# Tuning a nanobody against a peptidyl-prolyl cis-trans isomerase

The site on this peptidyl-prolyl cis-trans isomerase posed a problem of mixed chemistry: aromatic and aliphatic side chains lay close to positively charged ones. A binder had to cover nonpolar surface while leaving the charges access to water or a polar partner. All structures and binding changes described here were computed, and none was measured.

Target sequence: MVQALQTLLPARILPQCPAMVSPTVFFNIAVDGEPLGRVSFELFADKFPKTAENFRAPSTGEKGFGYEVSCFHRIIPGFMCQGGDFTRHSGTGGKSIYGEKFDDENFILKHTGPGILSMANAGPNTNGSQFFICAAKTEWLDGKHVVFGKVKEGMNVVEAMERLGSRHGKTSKEITVADCGQI

Starting nanobody (VHH): EVQLVESGGGLVQPGGSLRLSCAASGFTVSSYDMAWFRQAPGKEREGVSGIDEGGDDTYYADSVKGRFTISSDNAKNTVYLQMNSLRPEDTAVYYCARLVGFSPQPQTEDDAPYWGKGTLVTVSS

A model of the two together, with the target as the first chain:
Amino acid sequence: MVQALQTLLPARILPQCPAMVSPTVFFNIAVDGEPLGRVSFELFADKFPKTAENFRAPSTGEKGFGYEVSCFHRIIPGFMCQGGDFTRHSGTGGKSIYGEKFDDENFILKHTGPGILSMANAGPNTNGSQFFICAAKTEWLDGKHVVFGKVKEGMNVVEAMERLGSRHGKTSKEITVADCGQI
Amino acid sequence: EVQLVESGGGLVQPGGSLRLSCAASGFTVSSYDMAWFRQAPGKEREGVSGIDEGGDDTYYADSVKGRFTISSDNAKNTVYLQMNSLRPEDTAVYYCARLVGFSPQPQTEDDAPYWGKGTLVTVSS
């Protein structure tokens, strides 16, 4: 009886297509104002609804502020590309869509390799708008930074950005989000 | 296997000096940026001093500038911290770390994937 009822459930109640569950955001990257290419991100909204929305909304600009024209202010080859300070443009600012800061949502996912999208912070429960894209496995950050997405397409663009960084984090050219949105 | 072993800590009077050593194995010190951190009782760990792979750039926290000197000996694969004019507030466990990048700003734990177990420095009369 119970077994027969389970077999009668329509397929549309069953697992969703991954593309329908995960928002996709794009950044069009420029170097000293010249187009470099597009990076797109898959945001893991099922496991990170609060953190994913905090990245998605500023990517569309729908709240009147966001990542458009913001820079990647700190890029360290072999480590990561960091950006998202749209209030001070230096690494000292940024804000969340929930206020100044918000709590670490969870640490279910790990910094497993290139293309991981994670939140920058200034210690526990200090998430604003700054984020980083991993250029390598960064396992010592596990449990300290919230992983909430990954590069979907354009890892070659991230690799080109990485080459414009330095061991001190200063970039050799200005690297900006010339345009961004949701796909 | 990357390992960092600190030594040279101990009890010293205010105004005294100590030299800490950090013996590295599993990598060549001259190929990486290195730093010293410390953690005083009841405080967060803080960056003290750093040195880039070439030895050309150094960093010192404001609280130790003019008193502490970081250096390296590539032949011994060792980093040193010379601590002069020690004060009671310098009492802490001192850690050697290998950095993923170097900055003239204070270093944080996020920049340091590899750490030693630390050496205790106590400054008291």

Residues are numbered sequentially along each chain, without an antibody numbering scheme.

In the starting model, the binder's Asp33 (CDR1) and Glu53 (CDR2) formed salt bridges with target Arg167. CDR3 supplied the rest. Its Val100 lay against target Phe79 and Trp140, Pro113 against Trp140, and Phe102 against His168, while the Phe102 backbone hydrogen-bonded to that of Arg167. Binder Glu109 paired with target Lys144, and binder Asp111 with target Arg74. Binder Asp110 made a backbone hydrogen bond to target Trp140, touched Leu141 and His145, and hydrogen-bonded to His145.

Each candidate was built from the current lead, initially this design, and compared with it. Every replacement was in the binder.

## Asp33Glu/Asp110Tyr

Asp33Glu/Asp110Tyr was predicted to destabilize the complex greatly. No reliable pose emerged, so the new contacts were unknown. Glutamate kept the charge facing target Arg167 but lengthened its reach, while tyrosine put a bulky ring where a small acid had met target His145. Either could have spoiled the fit.

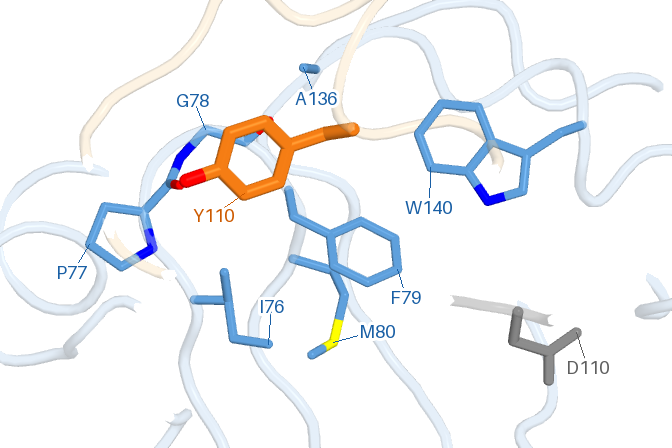
Asp110Tyr overlaid on the earlier pose near target Phe79, Met80 and Trp140, with the old side chain gray, the new one orange and target residues blue. Dashes in these pictures mark polar contacts in a single prediction; only those that persist from model to model count as bonds in the text.

## Phe102His/Asp110Tyr

The Phe102His/Asp110Tyr candidate was expected to be a much weaker binder, and it could not be placed with confidence. Histidine offered a smaller, more polar ring to target His168. Tyr110 was a suspect because it had appeared in both candidates, but it was never tested alone.

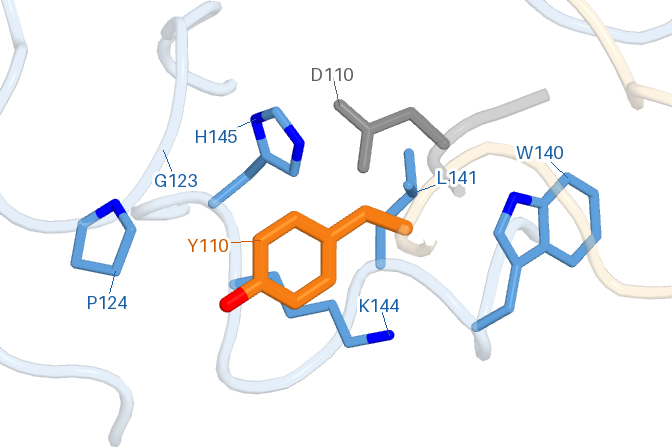
Asp110Tyr with target Trp140, Leu141, Lys144 and His145.

## Gly101Pro

Gly101Pro alone was predicted to destabilize the complex severely, leaving no dependable pose. This CDR3 glycine had only grazed target Ile76 and Arg167, but it sat between the binder's contact residues Val100 and Phe102. Proline restricts the backbone and removes its amide hydrogen, so it may have prevented the loop from positioning those neighbors.

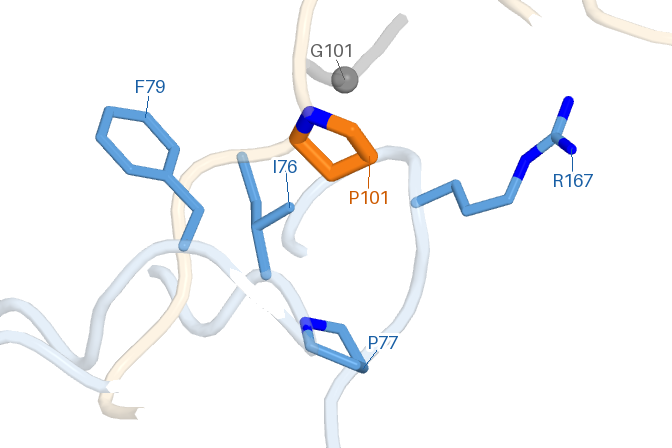
Gly101Pro overlaid on the earlier pose beside target Ile76, Phe79 and Arg167.

## Gln107Asn

Gln107Asn was predicted to leave the stability of the complex essentially unchanged. Neither the longer amide nor the shorter one made lasting contact with the target from this CDR3 position. The starting design remained the current lead.

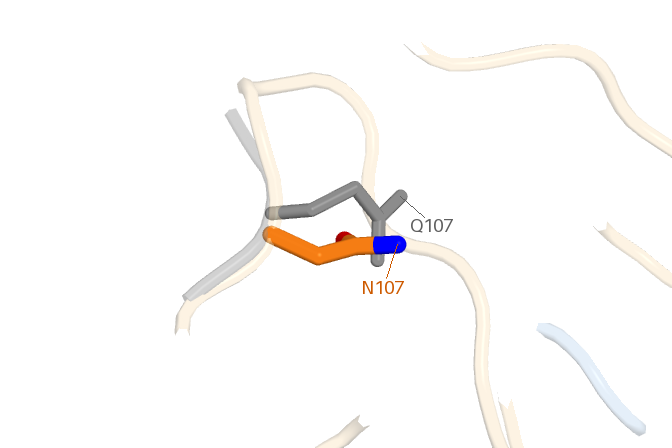
Gln107Asn, with no target residue close enough to draw.

## Phe102Leu/Pro113Val

With Phe102Leu/Pro113Val, the nanobody was expected to be a far weaker binder. Its pose was uncertain, so only the old contacts offered clues. Leucine removed the aromatic face beside target His168, and valine replaced the rigid proline against target Trp140. Poorer packing or a looser CDR3 could have been responsible.

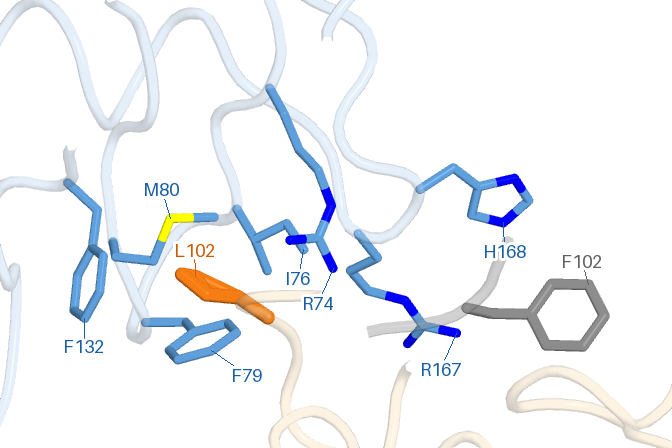
Phe102Leu overlaid on the earlier pose near target Ile76, Arg167 and His168.

## Ser31Asp/Asp57Ser

Ser31Asp/Asp57Ser was predicted to destabilize the complex, though more moderately, and gave no trustworthy pose. Ser31 in CDR1 had lacked a steady target contact, and Asp57 in CDR2 had merely brushed target His168. The pair moved a negative charge between loops, but those sparse contacts did not explain the result.

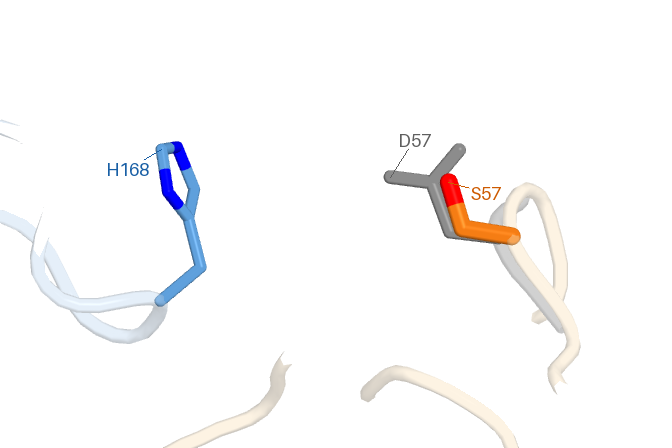
Asp57Ser beside target His168.

## Asp52Thr/Asp110Ser

A much weaker binder was expected from Asp52Thr/Asp110Ser, again without a well-defined pose. Asp52 in CDR2 had made only glancing contact with target His168, whereas Asp110 had engaged Trp140, Leu141 and His145. Serine is small, so bulk at position 110 could not explain this result. Removing two acids near a positively charged surface was a plausible cause.

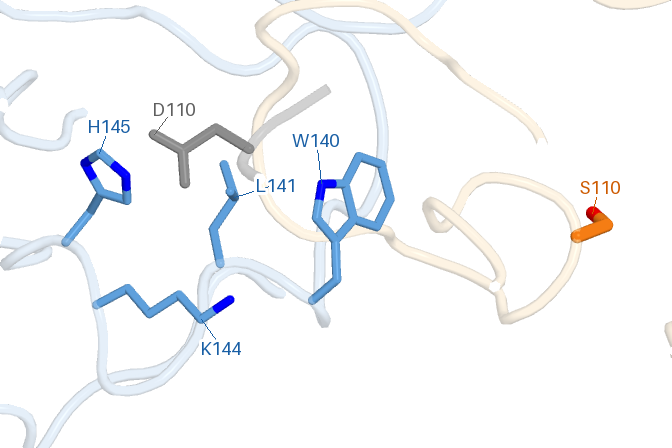
Asp110Ser overlaid on the earlier pose among target Trp140, Leu141, Lys144 and His145.

## Phe102Trp/Asp111Leu

Phe102Trp/Asp111Leu was predicted to stabilize the complex and became the current lead. Trp102 preserved both the backbone hydrogen bond to target Arg167 and the packing against His168. Leu111 gave up the salt bridge with target Arg74 and settled against Phe79.

An exposed salt bridge competes with water, so covering an aromatic surface may have been worth more here. Neither replacement was tested separately, however.

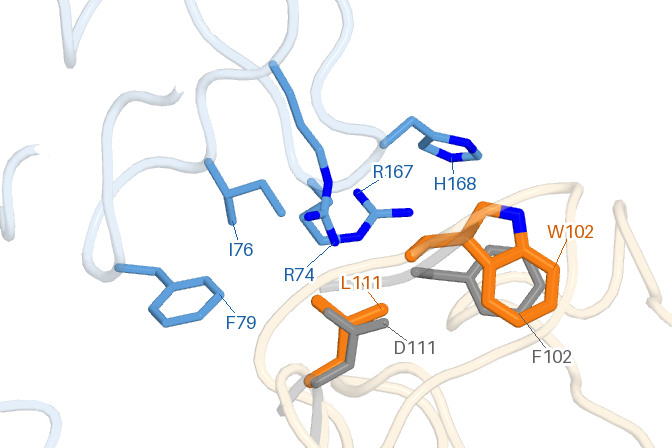
Phe102Trp/Asp111Leu with target Arg74, Phe79, Arg167 and His168.

## Val100Ile

Adding Val100Ile gave what was expected to be a stronger binder, and it was carried forward. Like valine, isoleucine rested against target Phe79 and Trp140. It kept the branched shape and added one carbon, probably filling the space by those rings more completely without needing a new partner.

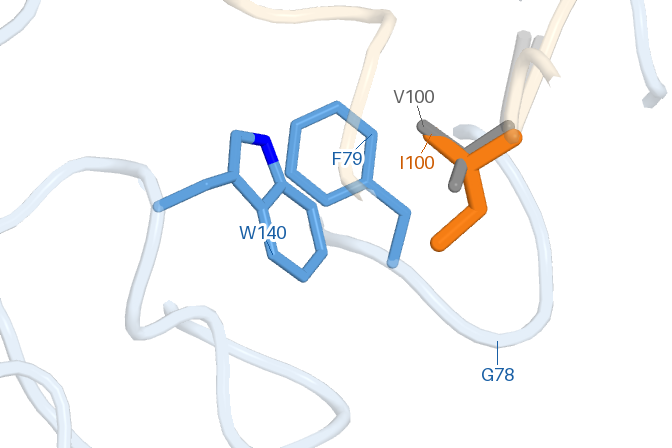
Val100Ile beside target Gly78, Phe79 and Trp140.

## Glu53Asp/Trp102Leu/Leu111Phe

Glu53Asp/Trp102Leu/Leu111Phe was predicted to destabilize the complex substantially. Asp53 retained the packing and salt bridge with target Arg167, Phe111 spread across target Arg74, Ile76 and Phe79, and binder Asp33 gained a hydrogen bond to His168.

Position 102 fared differently. Tryptophan had lain against Arg167 and His168 in the current lead, but leucine scarcely reached His168 and lost the backbone hydrogen bond to Arg167. This suggested that an aromatic side chain helped seat the backbone, although the other replacements could have contributed.

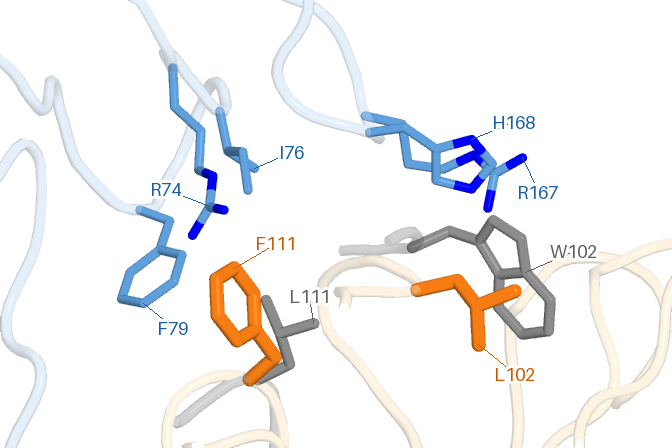
Trp102Leu and Leu111Phe with target Arg74, Ile76, Phe79, Arg167 and His168.

## Gly101Thr/Asp110Met

The Gly101Thr/Asp110Met candidate was expected to be a far weaker binder. Thr101 met target Arg167 and hydrogen-bonded to His168. Met110 kept the backbone bond to Trp140 and nestled among target Phe79, Met80, Phe132 and Leu141, but left His145. Binder Ser103 also gained a hydrogen bond to target Arg74.

Meanwhile the pose shifted. Binder Trp102 lost its backbone bond to Arg167 and its packing against His168, and binder Glu109 separated from target Lys144. The new contacts apparently did not repay the loss of these anchors.

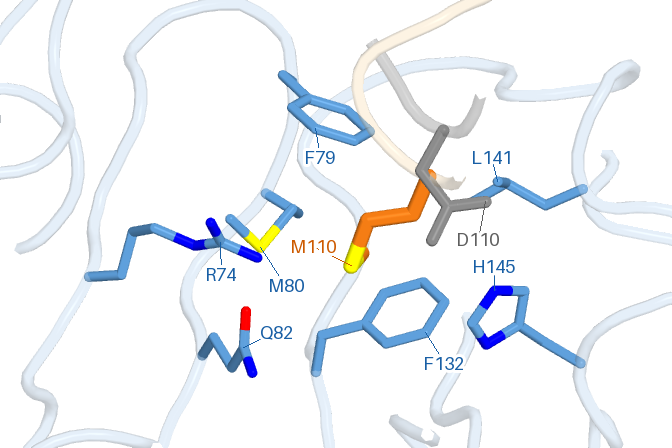
Asp110Met with target Phe79, Met80, Phe132 and Leu141.

## Trp102Phe/Ser103Asn/Gln105Gly

Trp102Phe/Ser103Asn/Gln105Gly, all in CDR3, was predicted to stabilize the complex and became the current lead. The restored Phe102 kept the backbone bond to target Arg167 and the contact with His168, though it no longer packed against Arg167. Asn103 hydrogen-bonded to target Arg74, where serine had lacked a steady partner. Position 105 stayed clear of the target before and after.

Binder Asp110 also formed a salt bridge with Arg74, relinquishing Leu141 and His145. The gain may have come from giving Arg74 polar partners again after the removal of Asp111, but no single replacement could be credited.

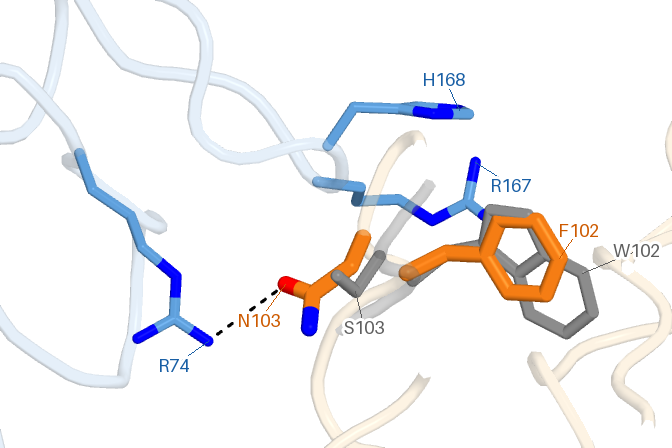
Trp102Phe/Ser103Asn with target Arg74, Arg167 and His168.

## Asp56Ser/Asp57Ser/Gln107Asn

A large destabilization was predicted for Asp56Ser/Asp57Ser/Gln107Asn. Positions 56, in CDR2, and 107 had no steady target contact in either form, and position 57 lost only its light touch on target His168. Elsewhere, binder Asn103 and Asp110 both released target Arg74, and Asp110 returned to Leu141 and His145. The replacements may have acted indirectly, through loop shape or reduced negative charge.

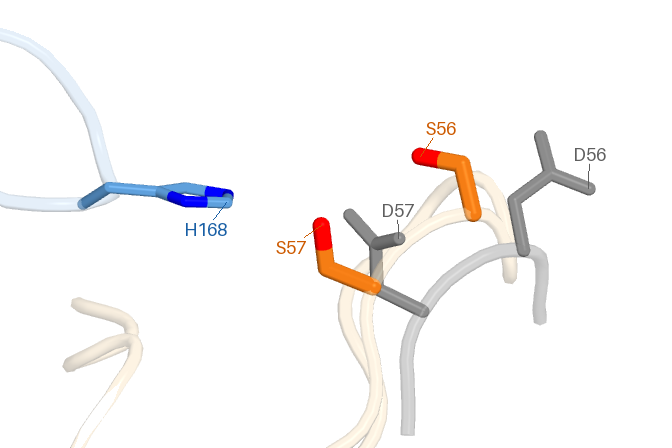
Asp56Ser and Asp57Ser near target His168.

## Ser30Asp/Asp57Ser/Gln107Asn

Ser30Asp/Asp57Ser/Gln107Asn was likewise expected to be a much weaker binder. Asp30 in CDR1, like the serine before it, found no lasting partner, and neither did Ser57 or Asn107. Target Arg74 again lost binder Asn103 and Asp110, with the latter returning to Leu141 and His145. Net charge was unchanged this time, which cast suspicion on the shared replacements, Asp57Ser and Gln107Asn.

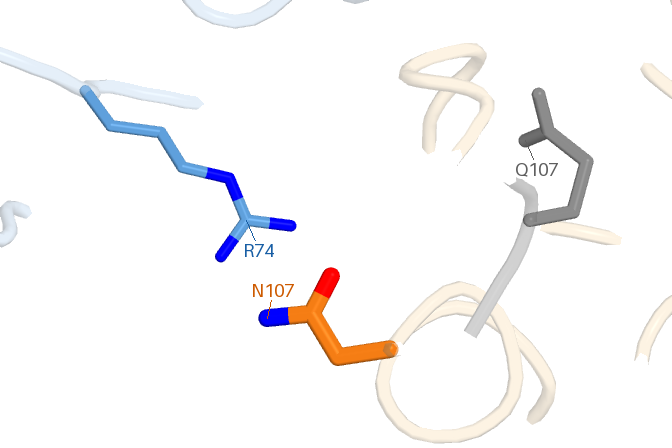
Gln107Asn near target Arg74, with the old binder overlaid on the new pose.

## Gln107Asn on the current lead

By itself, Gln107Asn was now predicted to destabilize the complex, though less than either triple replacement. Position 107 still made no steady target contact, yet the hydrogen bond from binder Asn103 to target Arg74 disappeared. Gln107 may have supported the loop shape required for that bond. This would explain why the replacement had been neutral in the starting design, which lacked Asn103.

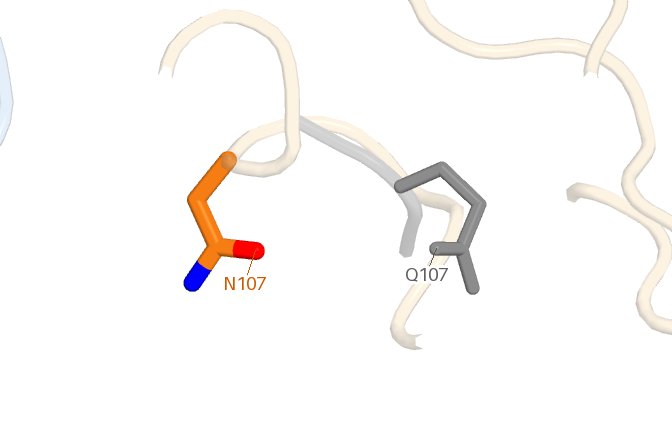
Gln107Asn with the old binder overlaid on the new pose and no target residue close enough to draw.

## The resulting design

The best design carried Val100Ile/Ser103Asn/Gln105Gly/Asp111Leu, with position 102 back at phenylalanine. It had a confidently modelled interface and was expected to be a far stronger binder than the start.

Final sequence: EVQLVESGGGLVQPGGSLRLSCAASGFTVSSYDMAWFRQAPGKEREGVSGIDEGGDDTYYADSVKGRFTISSDNAKNTVYLQMNSLRPEDTAVYYCARLIGFNPGPQTEDLAPYWGKGTLVTVSS

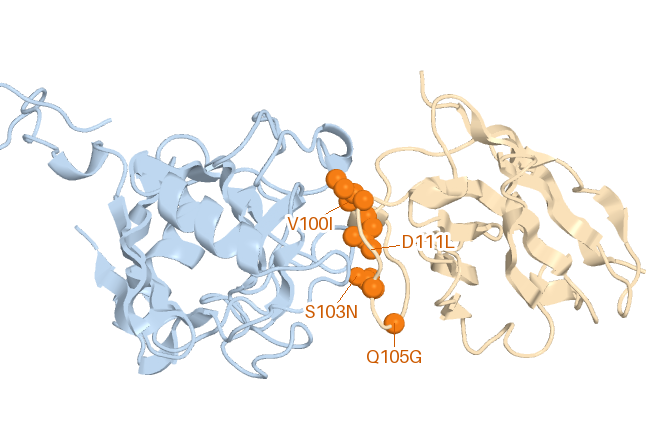
The whole final complex, with the target pale blue, the binder pale orange and side chains that differ from the start as orange spheres.

## What this target wants from a binder

The predictions favored nonpolar cover for target Phe79 and Trp140: binder Ile100 against both, Leu111 against Phe79 and Pro113 against Trp140. Isoleucine at 100 was the only gain traced to a single replacement. At binder position 102, they favored phenylalanine or tryptophan beside target His168, with the backbone bonded to Arg167.

Around this packing, the favored design supplied polar partners for the target's charges: Asp33 and Glu53 for Arg167, Glu109 for Lys144, and Asn103 and Asp110 for Arg74. Asp110 also held its backbone bond to Trp140.

The predictions argued against proline at binder position 101, and against shortening Gln107 once Asn103 was present. Candidates that replaced Asp110 or Asp57, or put leucine or histidine at 102, were all predicted to be weaker, although each carried other changes. Added contacts were not favored when they came at the expense of the binder's backbone bond to target Arg167.